# Mutants of a minibinder against a DUF3293 domain-containing protein

The target was a DUF3293 domain-containing protein from Alcaligenaceae.

Target sequence: MSSCCAPHCCSCHEPLPRRLMRVSAMIDARLLQAYRETDYVVIPGMASGVDGRFTLRIGVASPLLANLYRRHNAVCAAFVTAFNPHSRRVTAACNQAAQARLRAWMRRRGYTCLEGVGRHPSGAWPGEPSLLVLAMPRAVAQQVARDYGQNAIVWCDRDAVPRLVFADEA

Starting binder sequence: DKILEGFKYFAEELKKYGAEMLYEIRDEVSKKYPEIKELIEEIIRKSSGNAMYVYNNLSYLIEELEKE

All structures, and the effect of every mutation, came from computer predictions rather than measurements.

1. With E64L, the binder was predicted to bind the target less avidly. Binder E64, in helix 4, had rested against target M26, and the mutant could not be placed reliably on the target. Leucine would ordinarily suit a methionine neighbour, so that contact did not explain the loss. The starting design remained the baseline.

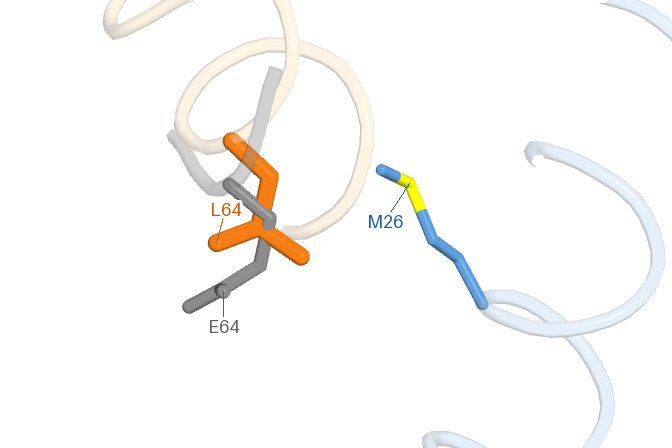
E64L beside target M26, with the old side chain in gray, the new one in orange and the target in blue. Dashes in these pictures mark polar contacts in a single prediction; the discussion ignores those that don't recur across predictions.

2. Weaker binding was computed for G49D+E64S+L65A. Binder G49, in a loop, had only grazed target N84, while binder E64 and L65 both lay against target M26. No dependable binding position emerged. Two shorter side chains may have uncovered M26, or the loop may have needed the flexibility of glycine, but the effects could not be separated.

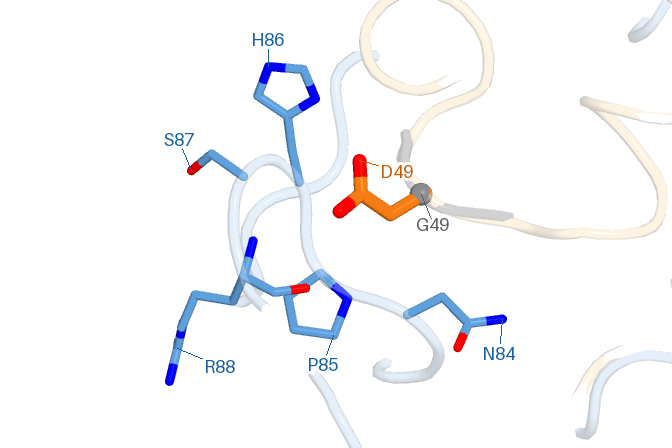
G49D, overlaid on the earlier design's pose, near target N84, P85, H86, S87 and R88.

3. F7L+A51M+M52A amounted to a predicted setback. Binder F7 in helix 1 had touched target V23, and in helix 4, binder A51 had met target W125 and binder M52 had met target G118 and R119. The modelled complex became uncertain. Crowding at position 51 and lost nonpolar surface at positions 7 and 52 were all plausible causes.

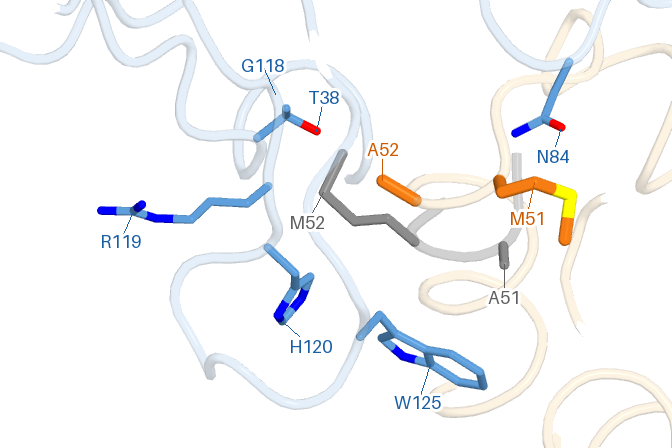
M52A and A51M among target T38, N84, G118, R119, H120 and W125.

4. The L65W mutant's modelled binding paralleled the baseline. Near the end of helix 4, the tryptophan lay against target R22 and V23, whereas leucine had met target M26. Binder E38 and L39 gained contact with target L16, but binder D1 lost its salt bridge to target R19, and binder I3 left target L20 and V23. Gains and losses apparently cancelled, and L65W was not kept.

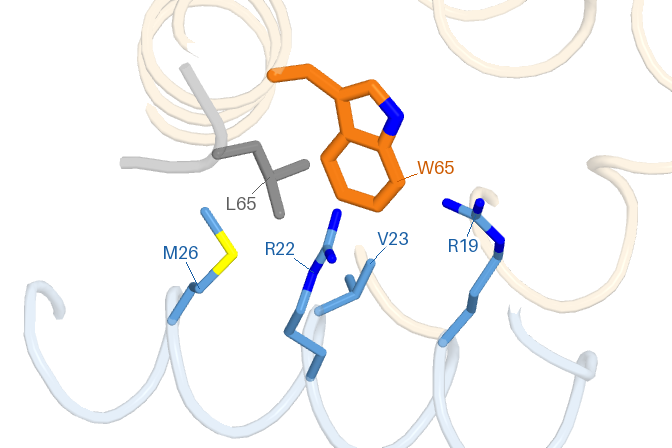
L65W beside target R19, R22, V23 and M26.

5. For M52F+Y55F+Y60K, all in helix 4, the predicted verdict was stabilizing for binding. Binder F52 kept the methionine's contacts with target G118 and R119 and added T38 and W125. Binder F55 stayed on target W125 and also reached A124. Binder K60 retained the tyrosine's contact with target R30, met Q33 and formed a salt bridge with E37. Elsewhere, binder E24 paired with target R89. Broader aromatic packing and complementary charges may both have helped, though no mutation could be credited alone. All three entered the baseline.

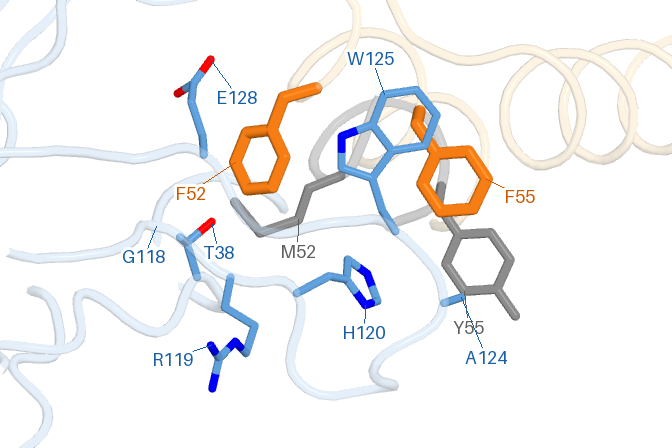
M52F and Y55F among target T38, G118, R119, H120, A124, W125 and E128.

6. The I3T+F7Y+N50T mutant was predicted to bind far worse. In helix 1, binder I3 had nestled among target L16, R19, L20 and V23, with binder F7 also on V23. Binder loop residue N50 had hydrogen-bonded to target E128 and the backbone of N84. The mutant had no trustworthy placement. Hydroxyl groups may have been costly on that largely nonpolar patch, or branched threonine may have fitted the loop poorly.

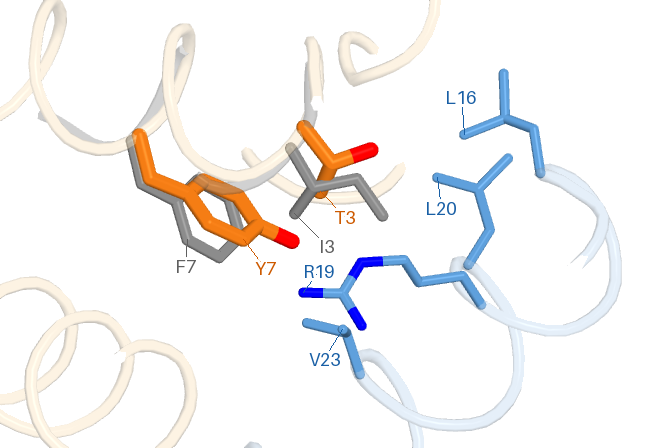
I3T and F7Y, overlaid on the earlier design's pose, beside target L16, R19, L20 and V23.

7. With N56D, the binder was expected to bind much as before. Binder N56, in helix 4, had leaned on target H120, and aspartate kept that contact while adding a hydrogen bond to it. Other contacts shifted both ways: binder A19 reached target W125, for example, while binder K46 and L61 left target I27. The extra bond brought no evident net benefit, and N56 stayed.

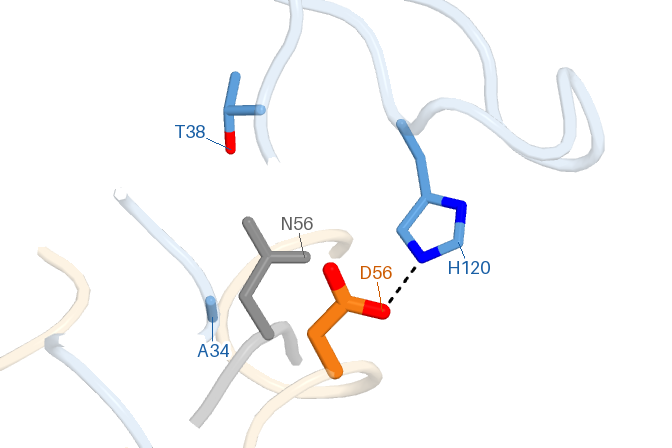
N56D beside target A34, T38 and H120.

8. Much weaker binding was computed for F52Y+K60R+E68R, with no reliable arrangement of the complex. Binder E68, the last residue, had formed salt bridges with target R19 and R22, so an arginine there was probably repelled. Tyrosine also added a hydroxyl where binder F52 had fitted against target T38, G118, R119 and W125, and arginine altered the shape of the binder's partner for target E37. The charge reversal was a natural suspect but was not tested alone.

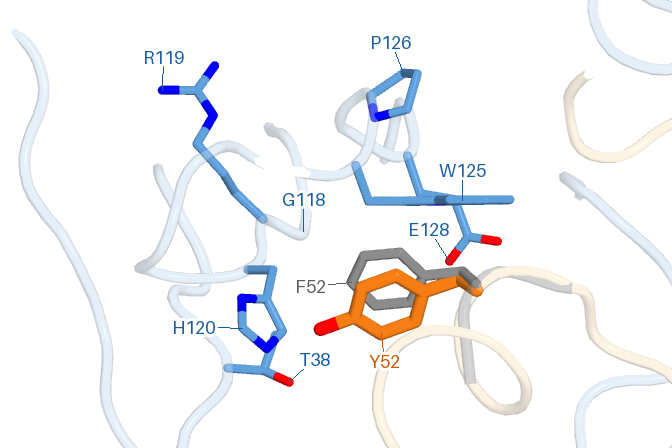
F52Y, overlaid on the earlier design's pose, among target T38, G118, R119, H120, W125, P126 and E128.

9. E42N+I43V+L65H came out as a large predicted setback. In helix 3, binder E42 had hydrogen-bonded to target S24, and both it and binder I43 had covered target I27. Binder L65 only brushed target R19 and V23 in this baseline. The mutant's position on the target was unresolved. The shorter helix 3 side chains may have fallen short of their partners, although the polar histidine could also have contributed.

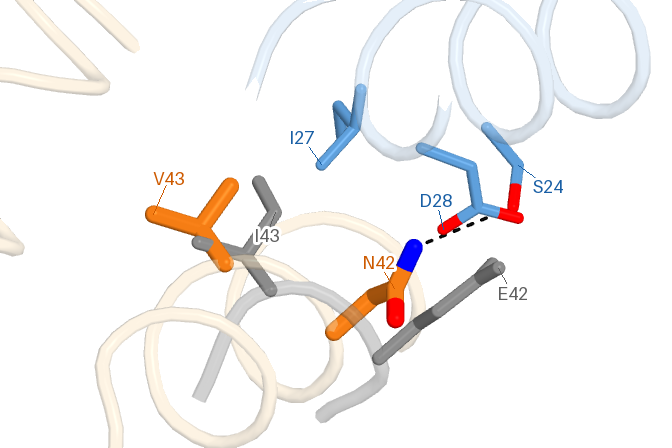
E42N and I43V beside target S24, I27 and D28.

10. The N57L mutant's modelled binding outperformed the baseline. Both side chains, in the middle of binder helix 4, lay against target R30 and L31, so the partners were unchanged. Leucine probably suited target L31 and the hydrocarbon stem of R30 better than a polar amide, which is costly to shield from water. Binder L61 lost contact with target I27, but the net result was a gain and N57L was carried forward.

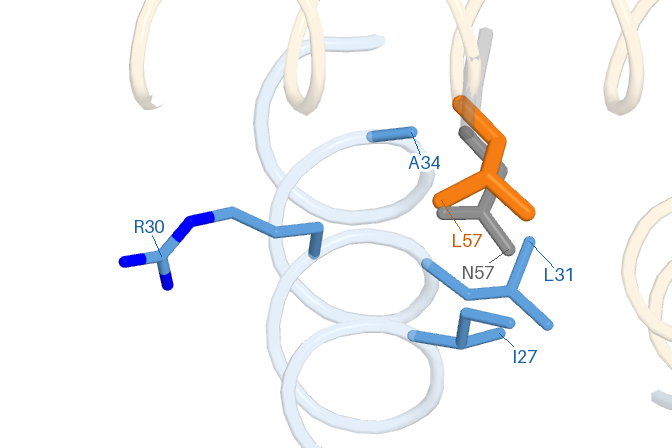
N57L among target I27, R30, L31 and A34.

11. N50S was judged stabilizing for binding in the predictions. In the loop before helix 4, serine preserved the asparagine's hydrogen bond to target E128 and gave up its contact with target N84. Binder R45 gained a backbone hydrogen bond to target N151 and binder F52 reached target E128, while binder S48 lost a backbone bond with target H86. The smaller residue may have let its neighbours settle more favorably. N50S joined the baseline.

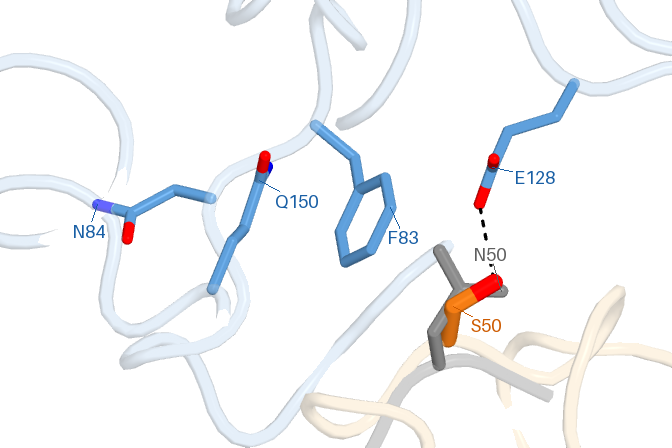
N50S among target F83, N84, E128 and Q150.

12. The E64D mutant was predicted to bind about as well as the baseline. Aspartate held the contact with target M26 and added a salt bridge to target R30, while binder L65 slipped off target V23. Together with the loss for E64L, this suggested that acidic or polar character mattered more here than length. E64 was retained.

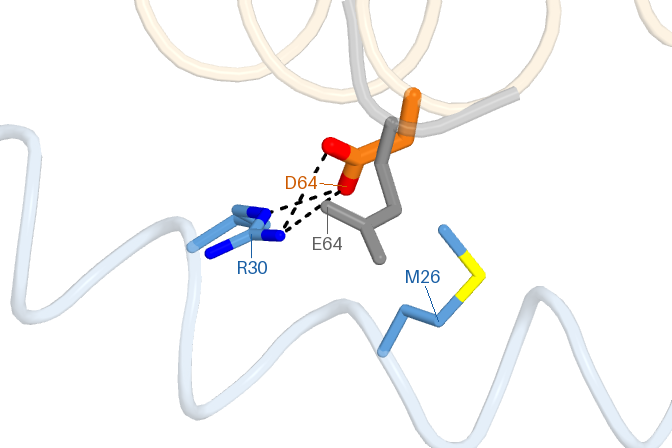
E64D beside target M26 and R30.

13. With F55I, the binder was expected to hold the target much as before. Isoleucine still met target W125 but no longer reached A124, and binder L14 and A51 both lost contact with W125. An aromatic ring thus seemed dispensable at this helix 4 position, though replacing it offered no advantage and F55 stayed.

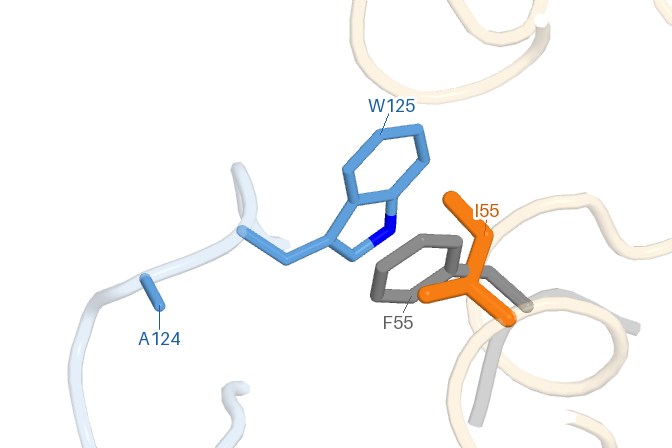
F55I beside target A124 and W125.

14. Essentially unaltered binding was computed for Y53F. Binder Y53, in helix 4, had lain against target Y35 and hydrogen-bonded to target Y40. Phenylalanine lost that bond along with the hydroxyl, but touched target L31 and A34 as well as Y35. The added nonpolar contact may have made up the difference. The mutation was not adopted.

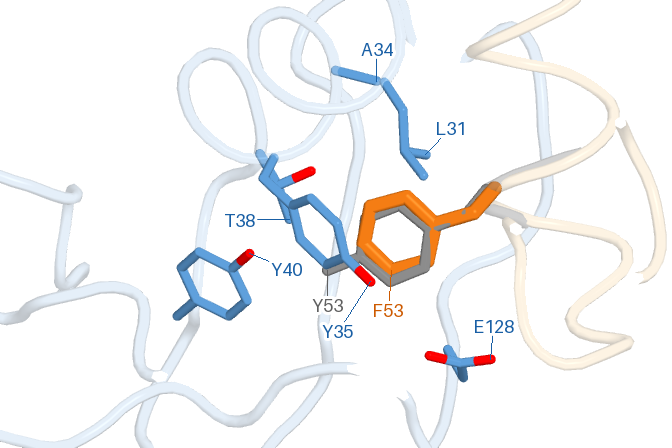
Y53F among target L31, A34, Y35, T38, Y40 and E128.

15. S30A amounted to a neutral change in the predictions. Neither serine nor alanine at this position in binder helix 2 made any consistent contact with the target, which probably explained the result. Alanine generally favors a helix, but no benefit showed here and the baseline stood.

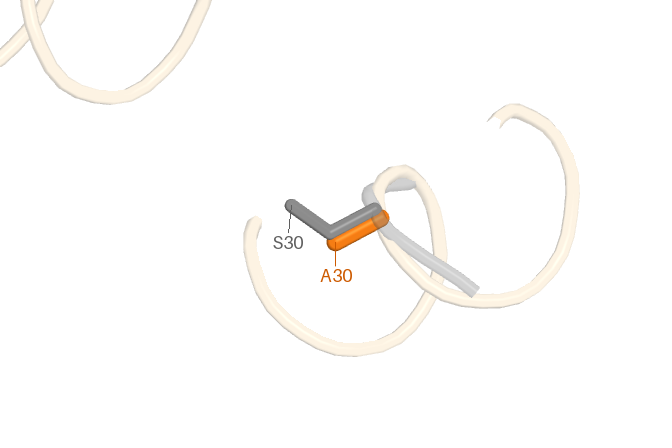
S30A, with no target residue near enough to be drawn.

16. The L14D+Y23W+K60R mutant's modelled binding fell far below the baseline, and no convincing complex formed. Binder L14 in helix 1 had rested on target W125, binder Y23 in helix 2 had rested on target R88, and binder K60 had paired with target E37. A carboxylate against the tryptophan was plausibly harmful, as was extra bulk at position 23. K60R had now appeared in two severe losses, but never by itself.

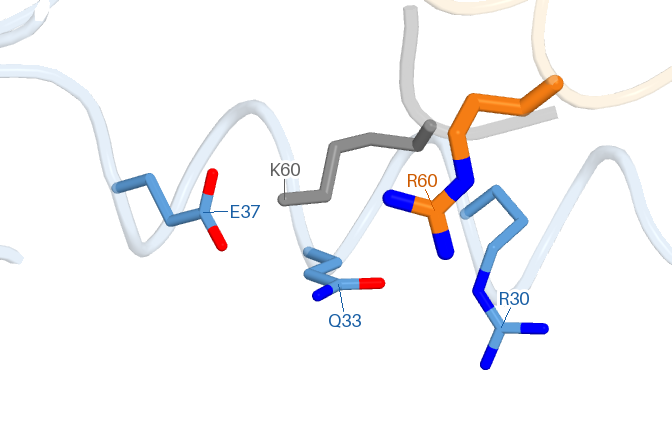
K60R, overlaid on the earlier design's pose, beside target R30, Q33 and E37.

17. For L61V, the predicted verdict was destabilizing for binding. Binder L61, in helix 4, had spanned target M26 and R30, whereas valine touched target V23 instead, and binder I3 lost its own contact with V23. A new salt bridge between binder E64 and target R30 did not compensate. Valine, shorter and less suited to a helix, probably filled this space less well, and L61 was kept.

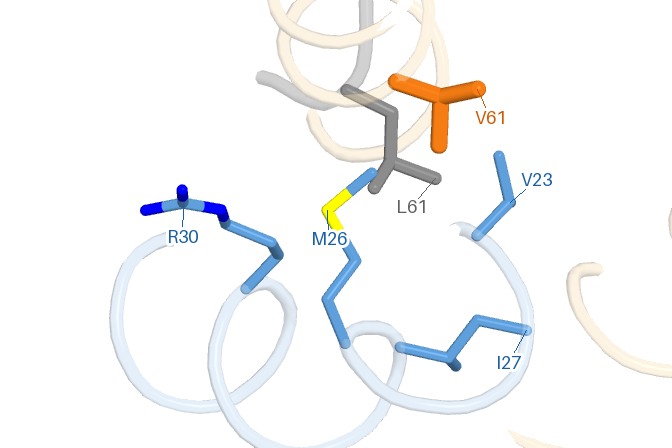
L61V among target V23, M26, I27 and R30.

18. The L14K mutant was predicted to bind far worse. Binder L14 had lain against target W125, and this single change left the binder without a dependable docking position. Aspartate here had also been part of a severe loss, so the site probably needed a nonpolar side chain, either to cover the tryptophan or to support the binder's own fold. L14 stayed.

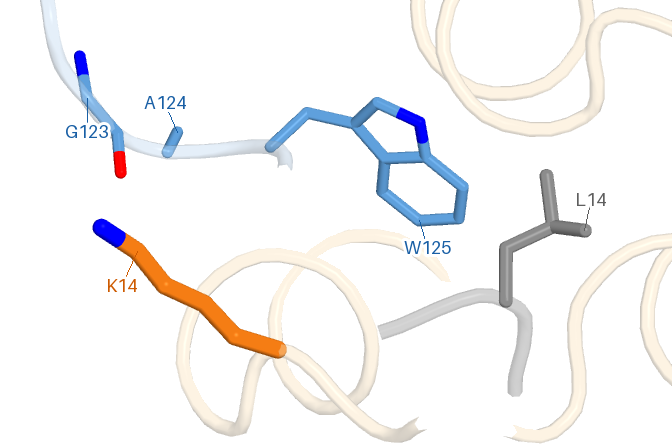
L14K, overlaid on the earlier design's pose, near target G123, A124 and W125.

19. With F55M, the binder was expected to bind about as before. Like isoleucine, methionine kept target W125 and dropped A124, and binder L14 and A51 again parted from W125. Binder E64 gained a salt bridge to target R30. Position 55 appeared to accept several nonpolar shapes. Losing the L14 contact at no evident cost also hinted that L14K had done more than remove that contact. F55M was not kept.

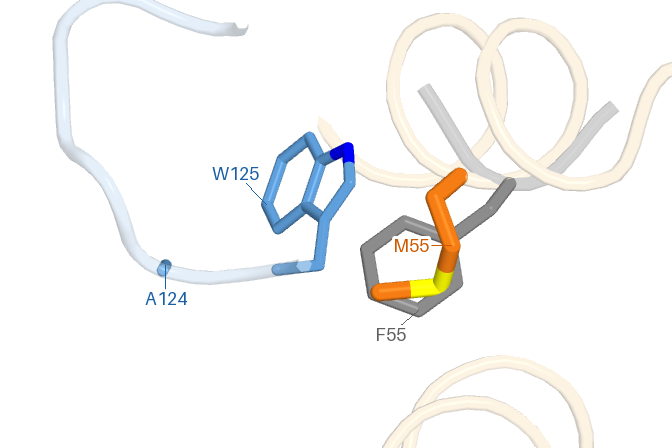
F55M beside target A124 and W125.

The best design was mutant 11, which carried N50S+M52F+Y55F+N57L+Y60K relative to the start. It was predicted to bind far better than the starting design, with a confidently modelled interface.

Final binder sequence: DKILEGFKYFAEELKKYGAEMLYEIRDEVSKKYPEIKELIEEIIRKSSGSAFYVFNLLSKLIEELEKE

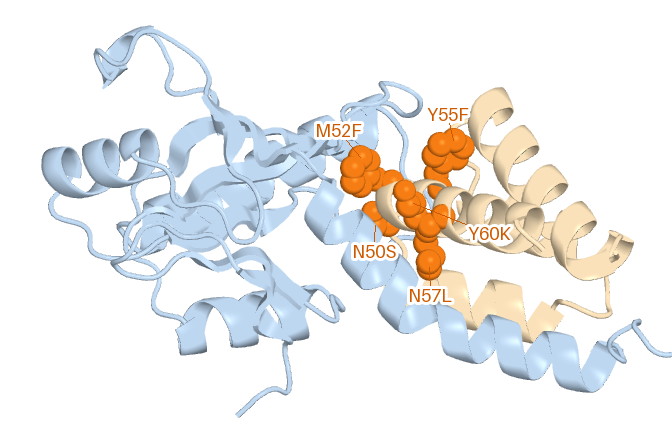
The final complex, with the target in pale blue, the binder in pale orange and the side chains that differ from the start as orange spheres.

Overall, the predictions favored a largely nonpolar face on binder helix 4, bordered by polar partners. The clearest single gains were leucine at 57, against target R30 and L31, and a small serine at 50, bonded to target E128. Phenylalanines at 52 and 55 beside target W125, and lysine at 60 opposite target E37, were favored as a set. Position 61 preferred leucine to valine, while 55 also accepted isoleucine or methionine, 53 phenylalanine, 56 and 64 aspartate, and 65 tryptophan.

Beyond that helix, the favored design kept nonpolar binder L14 at target W125, binder I3 and F7 around target V23, binder E42 and I43 along target S24 and I27, and acidic binder E68 facing target R19 and R22. Of these, only position 14 was changed alone, so the needs of the others were less certain. The predictions argued against lysine at 14, valine at 61 and leucine at 64. More tentatively, they disfavored aspartate at 14, hydroxyl groups at 3 and 7, shorter side chains at 42 and 43, and a positive charge at 68. An added hydrogen bond or salt bridge did not by itself guarantee better predicted binding.